Mutating a nanobody against CutA

The target is the divalent-cation tolerance protein CutA from Gemmatimonadetes.

Target sequence: MGSREPFRGGARGPAPAPGVCVVFVTGPDRDVLLALGRTLVEERLAACASVLGGVRSVFRWGAAVEEAEEALAILKTTRARLEELTVRIRALHSYDEPEVVAVPAAGGSASYLAWVAGAVADG

Starting nanobody, numbered sequentially like the target: QVQLQESGGGLVQAGGSLRLSCAASGSIFSFSSTTWYRQAPGKQREWVATMFRRDIAFYASSVEGRFTLSRDNAKNTVYLQMNSLKPEDTAVYYCNLYRRRKSYWGQGTQVTVSS

Folding the sequences together gives this model.
Amino acid sequence: MGSREPFRGGARGPAPAPGVCVVFVTGPDRDVLLALGRTLVEERLAACASVLGGVRSVFRWGAAVEEAEEALAILKTTRARLEELTVRIRALHSYDEPEVVAVPAAGGSASYLAWVAGAVADG
Amino acid sequence: QVQLQESGGGLVQAGGSLRLSCAASGSIFSFSSTTWYRQAPGKQREWVATMFRRDIAFYASSVEGRFTLSRDNAKNTVYLQMNSLKPEDTAVYYCNLYRRRKSYWGQGTQVTVSS
């Protein structure tokens, strides 16, 4: 892509953006997801995990539309740790195809975003 | 379709041991997680322990160090070894198996710990 006088910005790559990701994980209930989340935080793959119960999910599985009562975990991590986090969740999770969906943070409190990045840095 | 059968409950003196079994029918056992819950009369259901895939297990703080999960894939069975039992462990114990975003429950087995 074209460039005016190249700004090299320390040449650390594109991650000067905060790089924080919010990750959604569904699972069977609140306590199970909290145990999973605790493990991920202890392993520094996520900075924190927030877990909601009382989730009703509707989805297609094969030819059927199914409904389940579930829980939802909301994790914060960074783009740099996302692949390892996803692999770890799939290794631990009960589902064949667990929902692990990440979205980039559009912005937020600078100190909070810095804290997230620091909490998962030494992976 | 999956059916679960808990067994191994009974009456035991404090300090004693019991081993609960959760046996699953059908072919889904090796791809699922198993969770034990318990419920004492008049109380809410309490999470006890979960065995995730690959035999990684987590325990509630109230039972950690005393209860141990194990699995026998050939028998489609998860075991909950309960040692150093206390009267506070008295409850109906329920097995839950999770696979393909569905939860399967057994009927429960009573554990009674006398002082």
């Amino acid at each position: 892509m074209g460039s005016r006088e190249p700004f090299r910005g320390g040449a650390r790559g594109p991650a000067p953006a905060p790089g924080v990701c919010v990750v959604f994980v569904t699972g069977p209930d609140r306590d199970v997801l909290l145990a999973l989340g605790r493990t991920l935080v202890e392993e520094r793959l996520a900075a924190c995990a927030s877990v909601l119960g009382g989730v009703r999910s509707v989805f297609r599985w094969g030819a059927a539309v199914e409904e389940a009562e579930e829980a939802l975990a909301i994790l914060k991590t960074t783009r740099a740790r996302l692949e390892e986090l996803t692999v770890r969740i799939r290794a631990l999770h009960s589902y064949d195809e667990p929902e692990v969906v990440a979205v980039p943070a559009a912005g937020g409190s600078a100190s909070y975003l810095a804290w997230v990045a620091g909490a998962v840095a030494d992976g | 379709q999956v059916q679960l059968q808990e067994s191994g409950g009974g009456l035991v003196q404090a300090g004693g041991s019991l081993r609960l079994s959760c046996a699953a029918s059908g072919s889904i056992f090796s791809f699922s997680s198993t969770t034990w819950y318990r419920q004492a009369p008049g109380k809410q259901r309490e999470w006890v322990a979960t065995m995730f895939r690959r035999d990684i297990a987590f325990y509630a703080s109230s039972v950690e160090g005393r209860f141990t999960l194990s699995r026998d894939n050939a028998k489609n069975t998860v075991y909950l070894q309960m040692n150093s039992l206390k009267p506070e462990d008295t409850a109906v114990y329920y097995c839950n198996l999770y696979r393909r975003r569905k939860s399967y429950w057994g009927q429960g087995t009573q554990v009674t710990v006398s002082s």

Every structure and ranking here comes from a computer prediction of the interface, and none from an experiment.

Round 1. R53->S, in the binder's CDR2, ranks level with the starting design, which stays the parent (the best design so far). The arginine lies against target S94, whereas the serine makes a backbone-to-backbone hydrogen bond with target L92. Such a bond needs no particular side chain, and the exchange appears to be even.

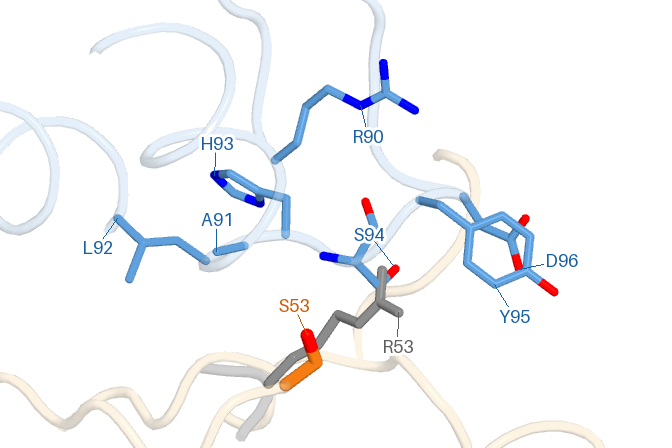
R53->S near target L92 and S94, with the old side chain gray, the new one orange and target residues blue. Only one of the repeated predictions is pictured each time, with dashes for its possible hydrogen bonds; the text goes by what most predictions agree on, which may be fewer bonds.

Round 2. S32->Y in CDR1, F52->D and I56->L in CDR2, and K102->T in CDR3 together rank worse. The variant cannot be placed reliably on the target. In the parent, binder F52 touches target V32, L36 and L92, a hydrophobic patch that would poorly accommodate a charged aspartate, though any of the mutations could contribute.

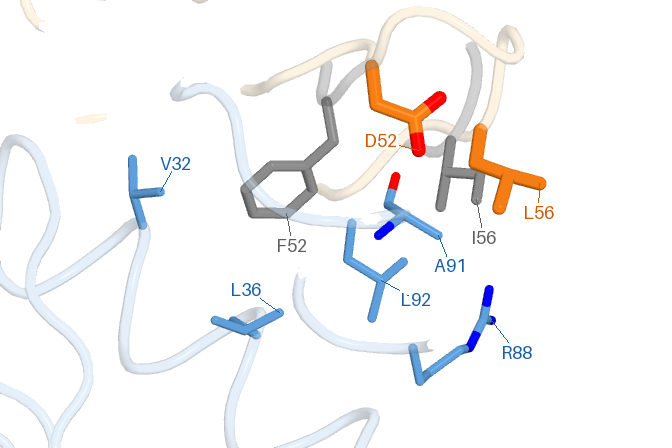
F52->D and I56->L with target V32, L36 and L92.

Round 3. Alone, F52->L also ranks worse, and its binding position is uncertain. Leucine keeps the hydrophobic character, so the patch probably needs the breadth or flat shape of the phenylalanine ring as well.

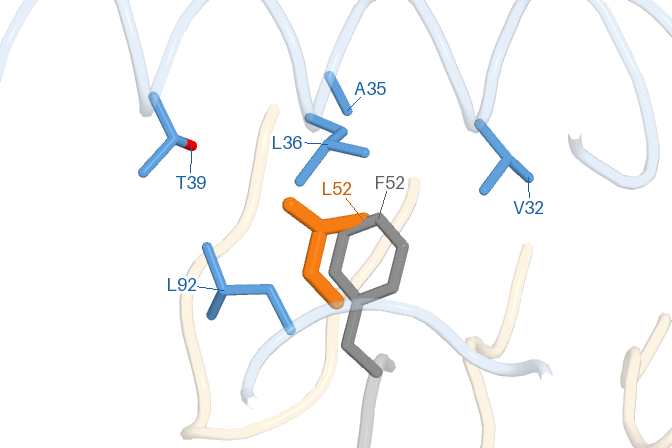
F52->L among target V32, A35, L36 and L92.

Round 4. R54->T, in CDR2, ranks better and becomes the parent. The arginine only grazes target A91, a helix residue. Threonine rests against it and hydrogen-bonds to its backbone. A short side chain bearing both a methyl and a hydroxyl seems to suit this spot better than a long, flexible one.

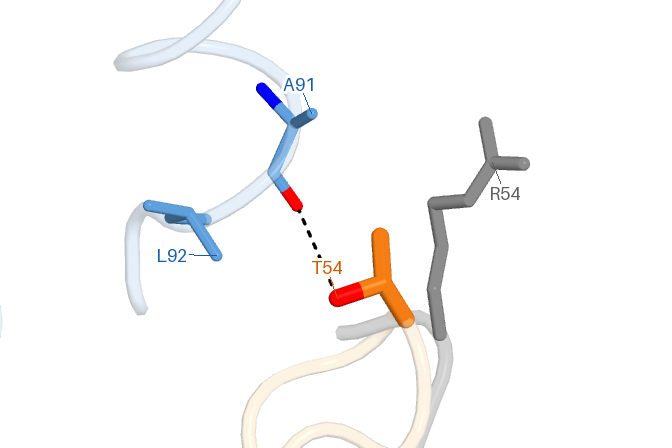
R54->T beside target A91 and L92.

Round 5. With Y98->R in CDR3, the design ranks far worse. The tyrosine lies against P28 in a target loop, while the arginine variant yields no dependable model of the complex. Aromatic rings stack well on proline, and this parent may rely on that contact.

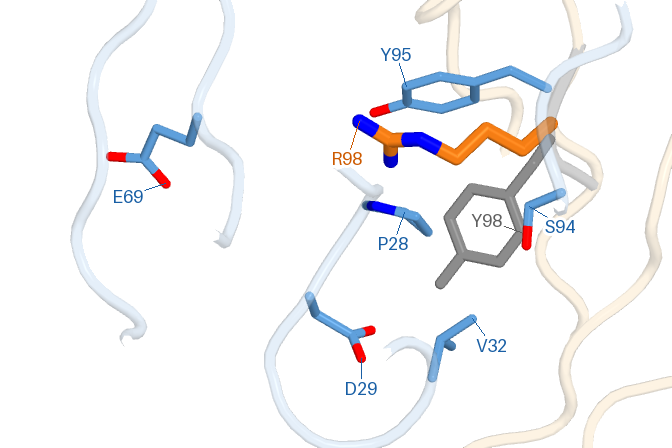
Y98->R near target P28, D29 and S94.

Round 6. F58->G, in CDR2, ranks better and is carried forward. Phenylalanine contacts the target helix at A35 and T39, and glycine merely brushes A35. Binder R53 gains contact with target Y95, while binder R101 loses both that residue and a salt bridge to target E99. The contacts do not readily explain the gain, though the ring may have crowded the helix.

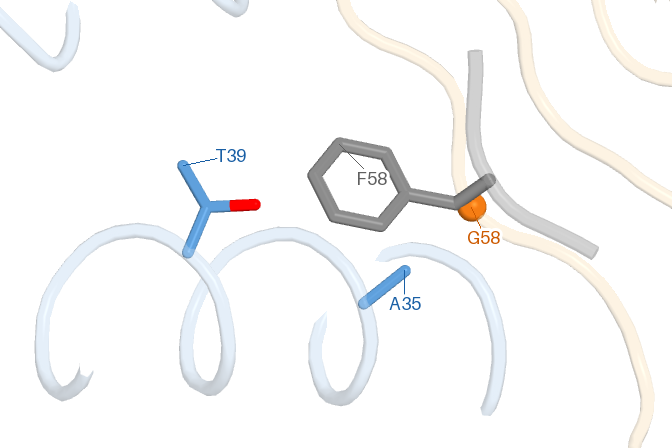
F58->G facing target A35 and T39.

Round 7. The CDR3 mutation R100->N ranks worse. Arginine touches target W61 and D96 and forms a salt bridge with the latter. Asparagine, shorter and neutral, keeps only W61. Neighboring contacts also rearrange, but the lost charge pair is a likely cost in this arrangement of the complex.

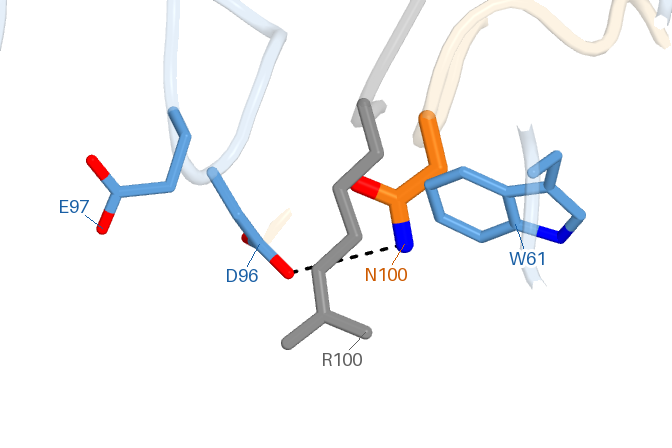
R100->N with target W61, D96 and E97.

Round 8. A57->I, in CDR2, ranks worse too. Isoleucine reaches target A35, where alanine has no consistent contact. However, binder R53, T54 and Y98 lose target Y95, L92 and H93 respectively. Despite some gains elsewhere, the added bulk may unsettle more than it supplies.

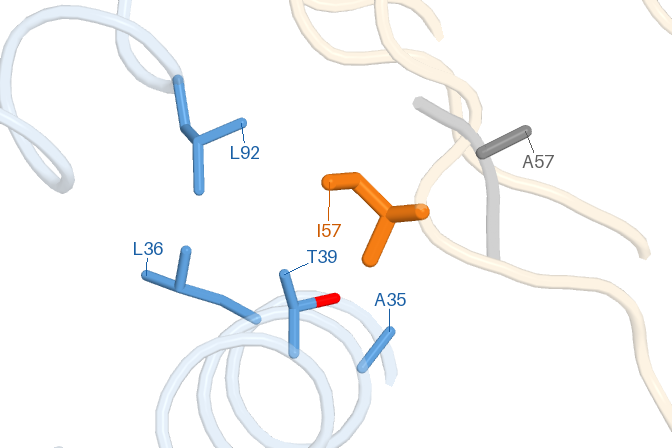
A57->I near target A35, L36 and T39.

Round 9. The design carrying F52->A ranks far worse. Of the ring's contacts with target A35, L36 and L92, alanine retains only L92. The binder moves, gaining contacts through its S33 and W47 while losing others through R53, T54 and Y98. As with leucine, a smaller side chain seems unable to fill the patch.

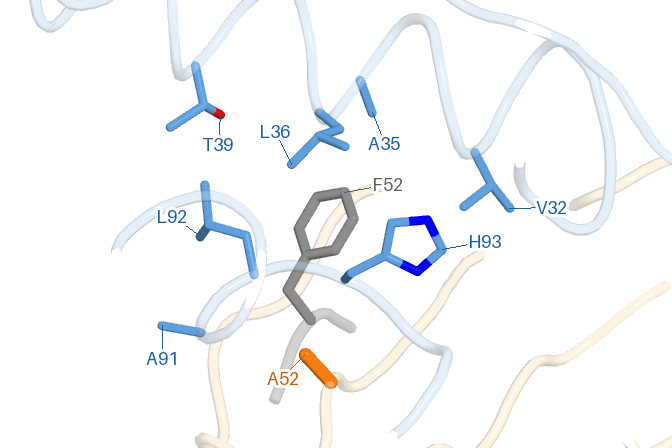
F52->A with target A35, L36 and L92.

Round 10. Y98->F, which removes just a hydroxyl, ranks worse. In this parent the tyrosine touches target G27, P28 and H93 and hydrogen-bonds to target E70. Phenylalanine cannot make that bond and keeps only P28, suggesting that the polar tip helps seat the ring here.

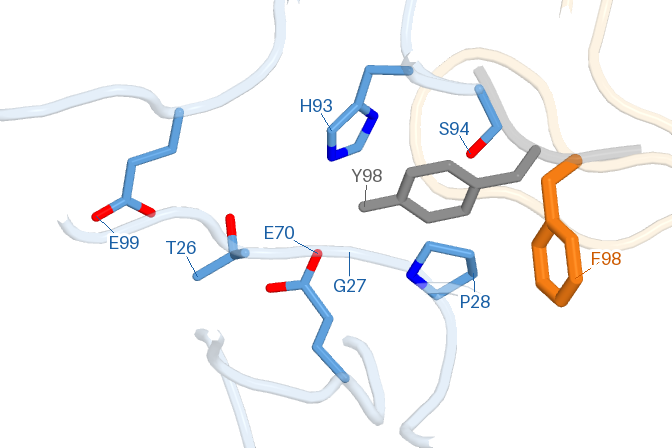
Y98->F among target G27, P28, E70 and H93.

Round 11. Combining F52->Y, R53->S, T54->S and Y98->Q gives a design that ranks far worse, with no trustworthy placement. The mutations disturb the hydrophobic contact at binder 52, the hydrogen bonds from binder R53 to the backbone of target R90 and A91, and the contacts of binder T54 and Y98. Their effects cannot be separated.

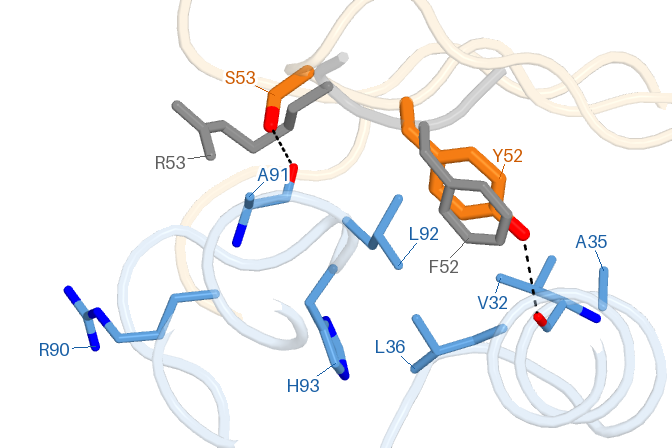
R53->S and F52->Y with target L36, R90, A91 and L92.

Round 12. S103->Y, in CDR3, ranks far worse. Serine scarcely reaches target P28, whereas tyrosine lies against it and hydrogen-bonds to its backbone. Meanwhile binder Y98 loses target G27 and its hydrogen bond to E70. The two tyrosines may be competing for the same stretch of loop.

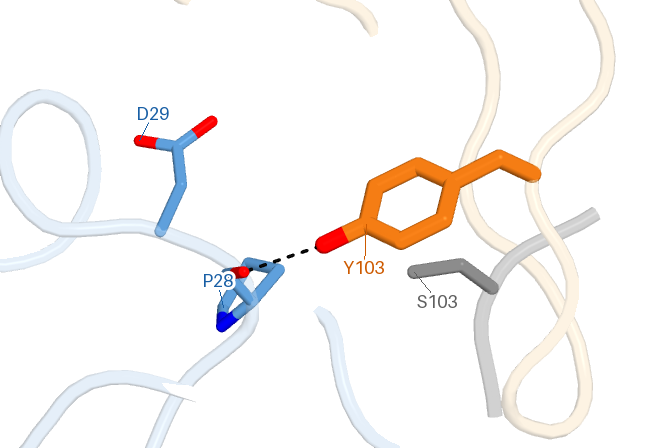
S103->Y beside target P28 and D29.

Round 13. T34->M in CDR1, G58->L in CDR2, and R100->N and K102->R in CDR3 together rank better, and the new parent carries all four. Leucine makes firmer contact with target A35 than glycine does. Binder residues 100 and 102 give up salt bridges to target D96 and E66, and residue 34 has no regular contact before or after.

The binder also repositions: its S33 meets target S94, its W47 and F52 meet V32, and F52 leaves A35 and L36. No single mutation can be credited, but the new arrangement may explain why N100, unfavorable in round 7, is now accommodated.

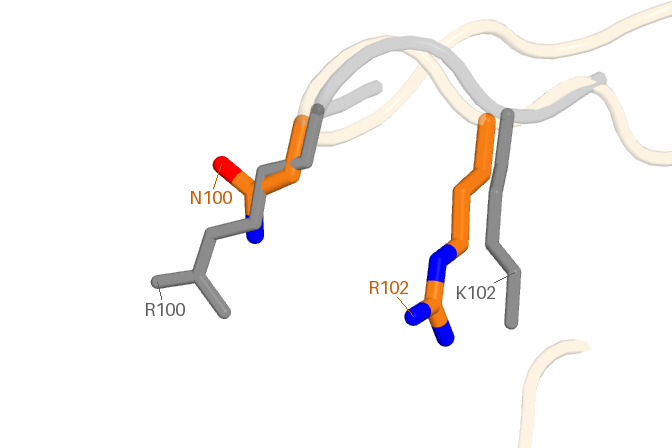
R100->N and K102->R, with the old binder laid onto the new pose and no target residue close enough to draw.

Round 14. S33->G, in CDR1, ranks far worse. Serine sits against target S94, which glycine hardly reaches. Binder F52 also loses target V32, although binder N100 gains W61. The small serine may brace this arrangement, and glycine may also loosen the backbone.

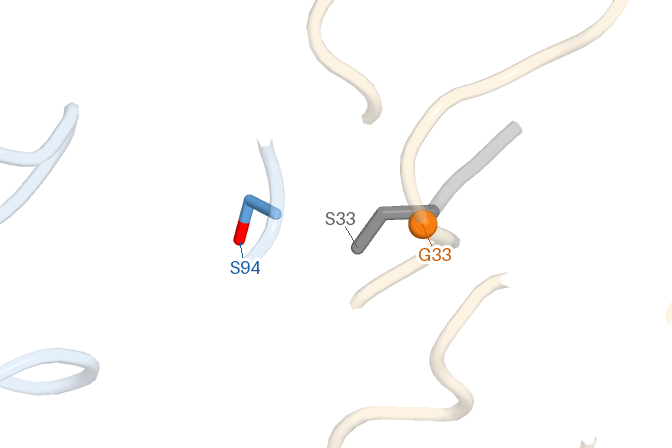
S33->G next to target S94.

Round 15. Together, S33->Y, F52->I, L58->I and Y98->D rank far worse, and the prediction settles on no clear complex. In the parent these positions touch target S94, the V32–L92–H93 surface, A35 and P28 respectively. Losing the ring at 52 fits the earlier results, but is only one possible cause.

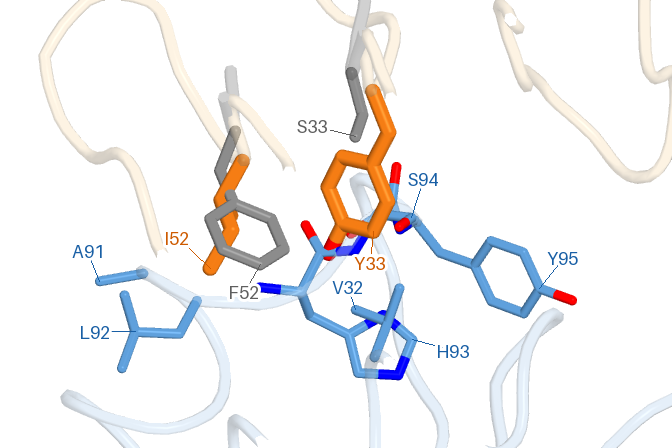
S33->Y and F52->I near target V32, L92 and S94, with the variant laid onto the earlier design's pose.

Round 16. On its own, L58->N ranks far worse. Asparagine keeps leucine's contact with target A35, adds R38 and hydrogen-bonds to T39. But binder W47 and F52 lose target V32, and binder Y37 loses D29. The polar group may draw the binder into a less favorable position along the helix.

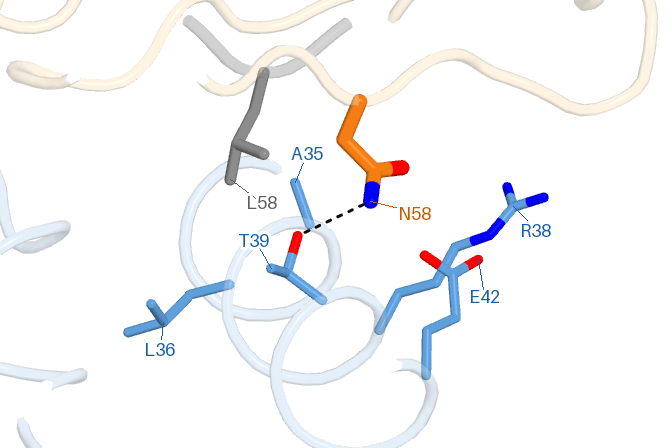
L58->N with target A35, R38 and T39.

Round 17. The pair I56->A and Y98->R ranks better and is kept. Alanine only skims target A91 and L92, giving up isoleucine's closer contact with L92. Arginine keeps tyrosine's contact with target P28 and adds S94. Binder L58 now reaches target L36, and binder N100 hydrogen-bonds to the backbone of D96.

The contrast with round 5 suggests that position 98 depends on its surroundings, which have changed since then. The share due to each mutation is unknown.

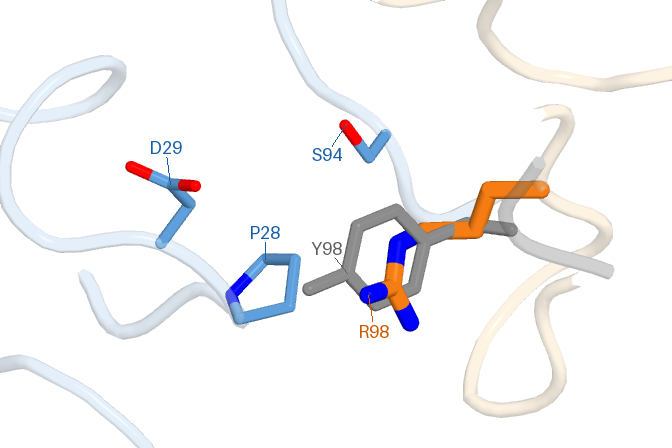
Y98->R near target P28, D29 and S94.

Round 18. F29->A, in CDR1, ranks better and becomes the parent. Neither side chain consistently touches the target, so contacts do not explain the result. An indirect effect on the loop's shape is possible.

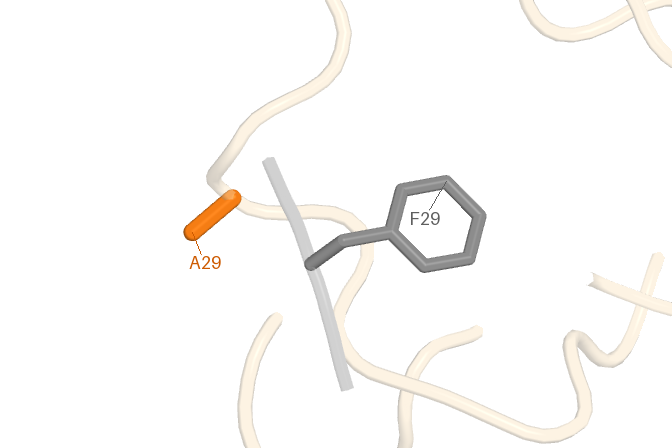
F29->A, with the old binder laid onto the new pose and no target residue close enough to draw.

The round 18 design is the best overall. It ranks far better than the start, and its interface is predicted with confidence. It carries F29->A, T34->M, R54->T, I56->A, F58->L, Y98->R, R100->N and K102->R.

Final sequence: QVQLQESGGGLVQAGGSLRLSCAASGSIASFSSMTWYRQAPGKQREWVATMFRTDAALYASSVEGRFTLSRDNAKNTVYLQMNSLKPEDTAVYYCNLRRNRRSYWGQGTQVTVSS

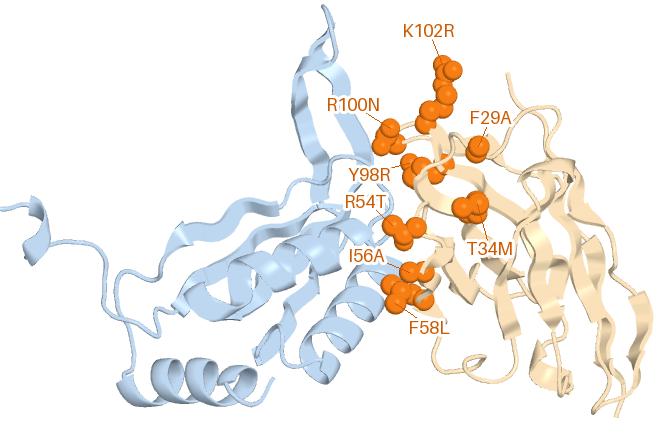
The whole final complex, with the target pale blue, the binder pale orange and side chains that differ from the start as orange spheres.

The predictions favor a binder that covers CutA's hydrophobic patch of V32, A35, L36 and L92. Phenylalanine at binder 52 is central, since every design replacing it ranks worse. Framework W47 and L58 flank it in the final model. At 58, glycine is preferred to the original ring and leucine is accommodated, while asparagine is disfavored.

Along the target's 91–96 stretch, the models favor compact polar side chains: threonine at binder 54 bonding to the backbone of A91, and serine at 33 against S94. Binder S32 adds a hydrogen bond to the backbone of S94. The target's acidic residues also find partners, with D29 bonding to binder Y37, D96 to R53 and N100, and E70 to R101.

Positions 98 and 100 are best chosen in context. Tyrosine and arginine are preferred there early on, while arginine and asparagine enter only alongside other mutations. The predictions argue against shrinking 52, putting glycine at 33, or adding bulk at 57 or 103, where a new contact comes at the expense of existing ones.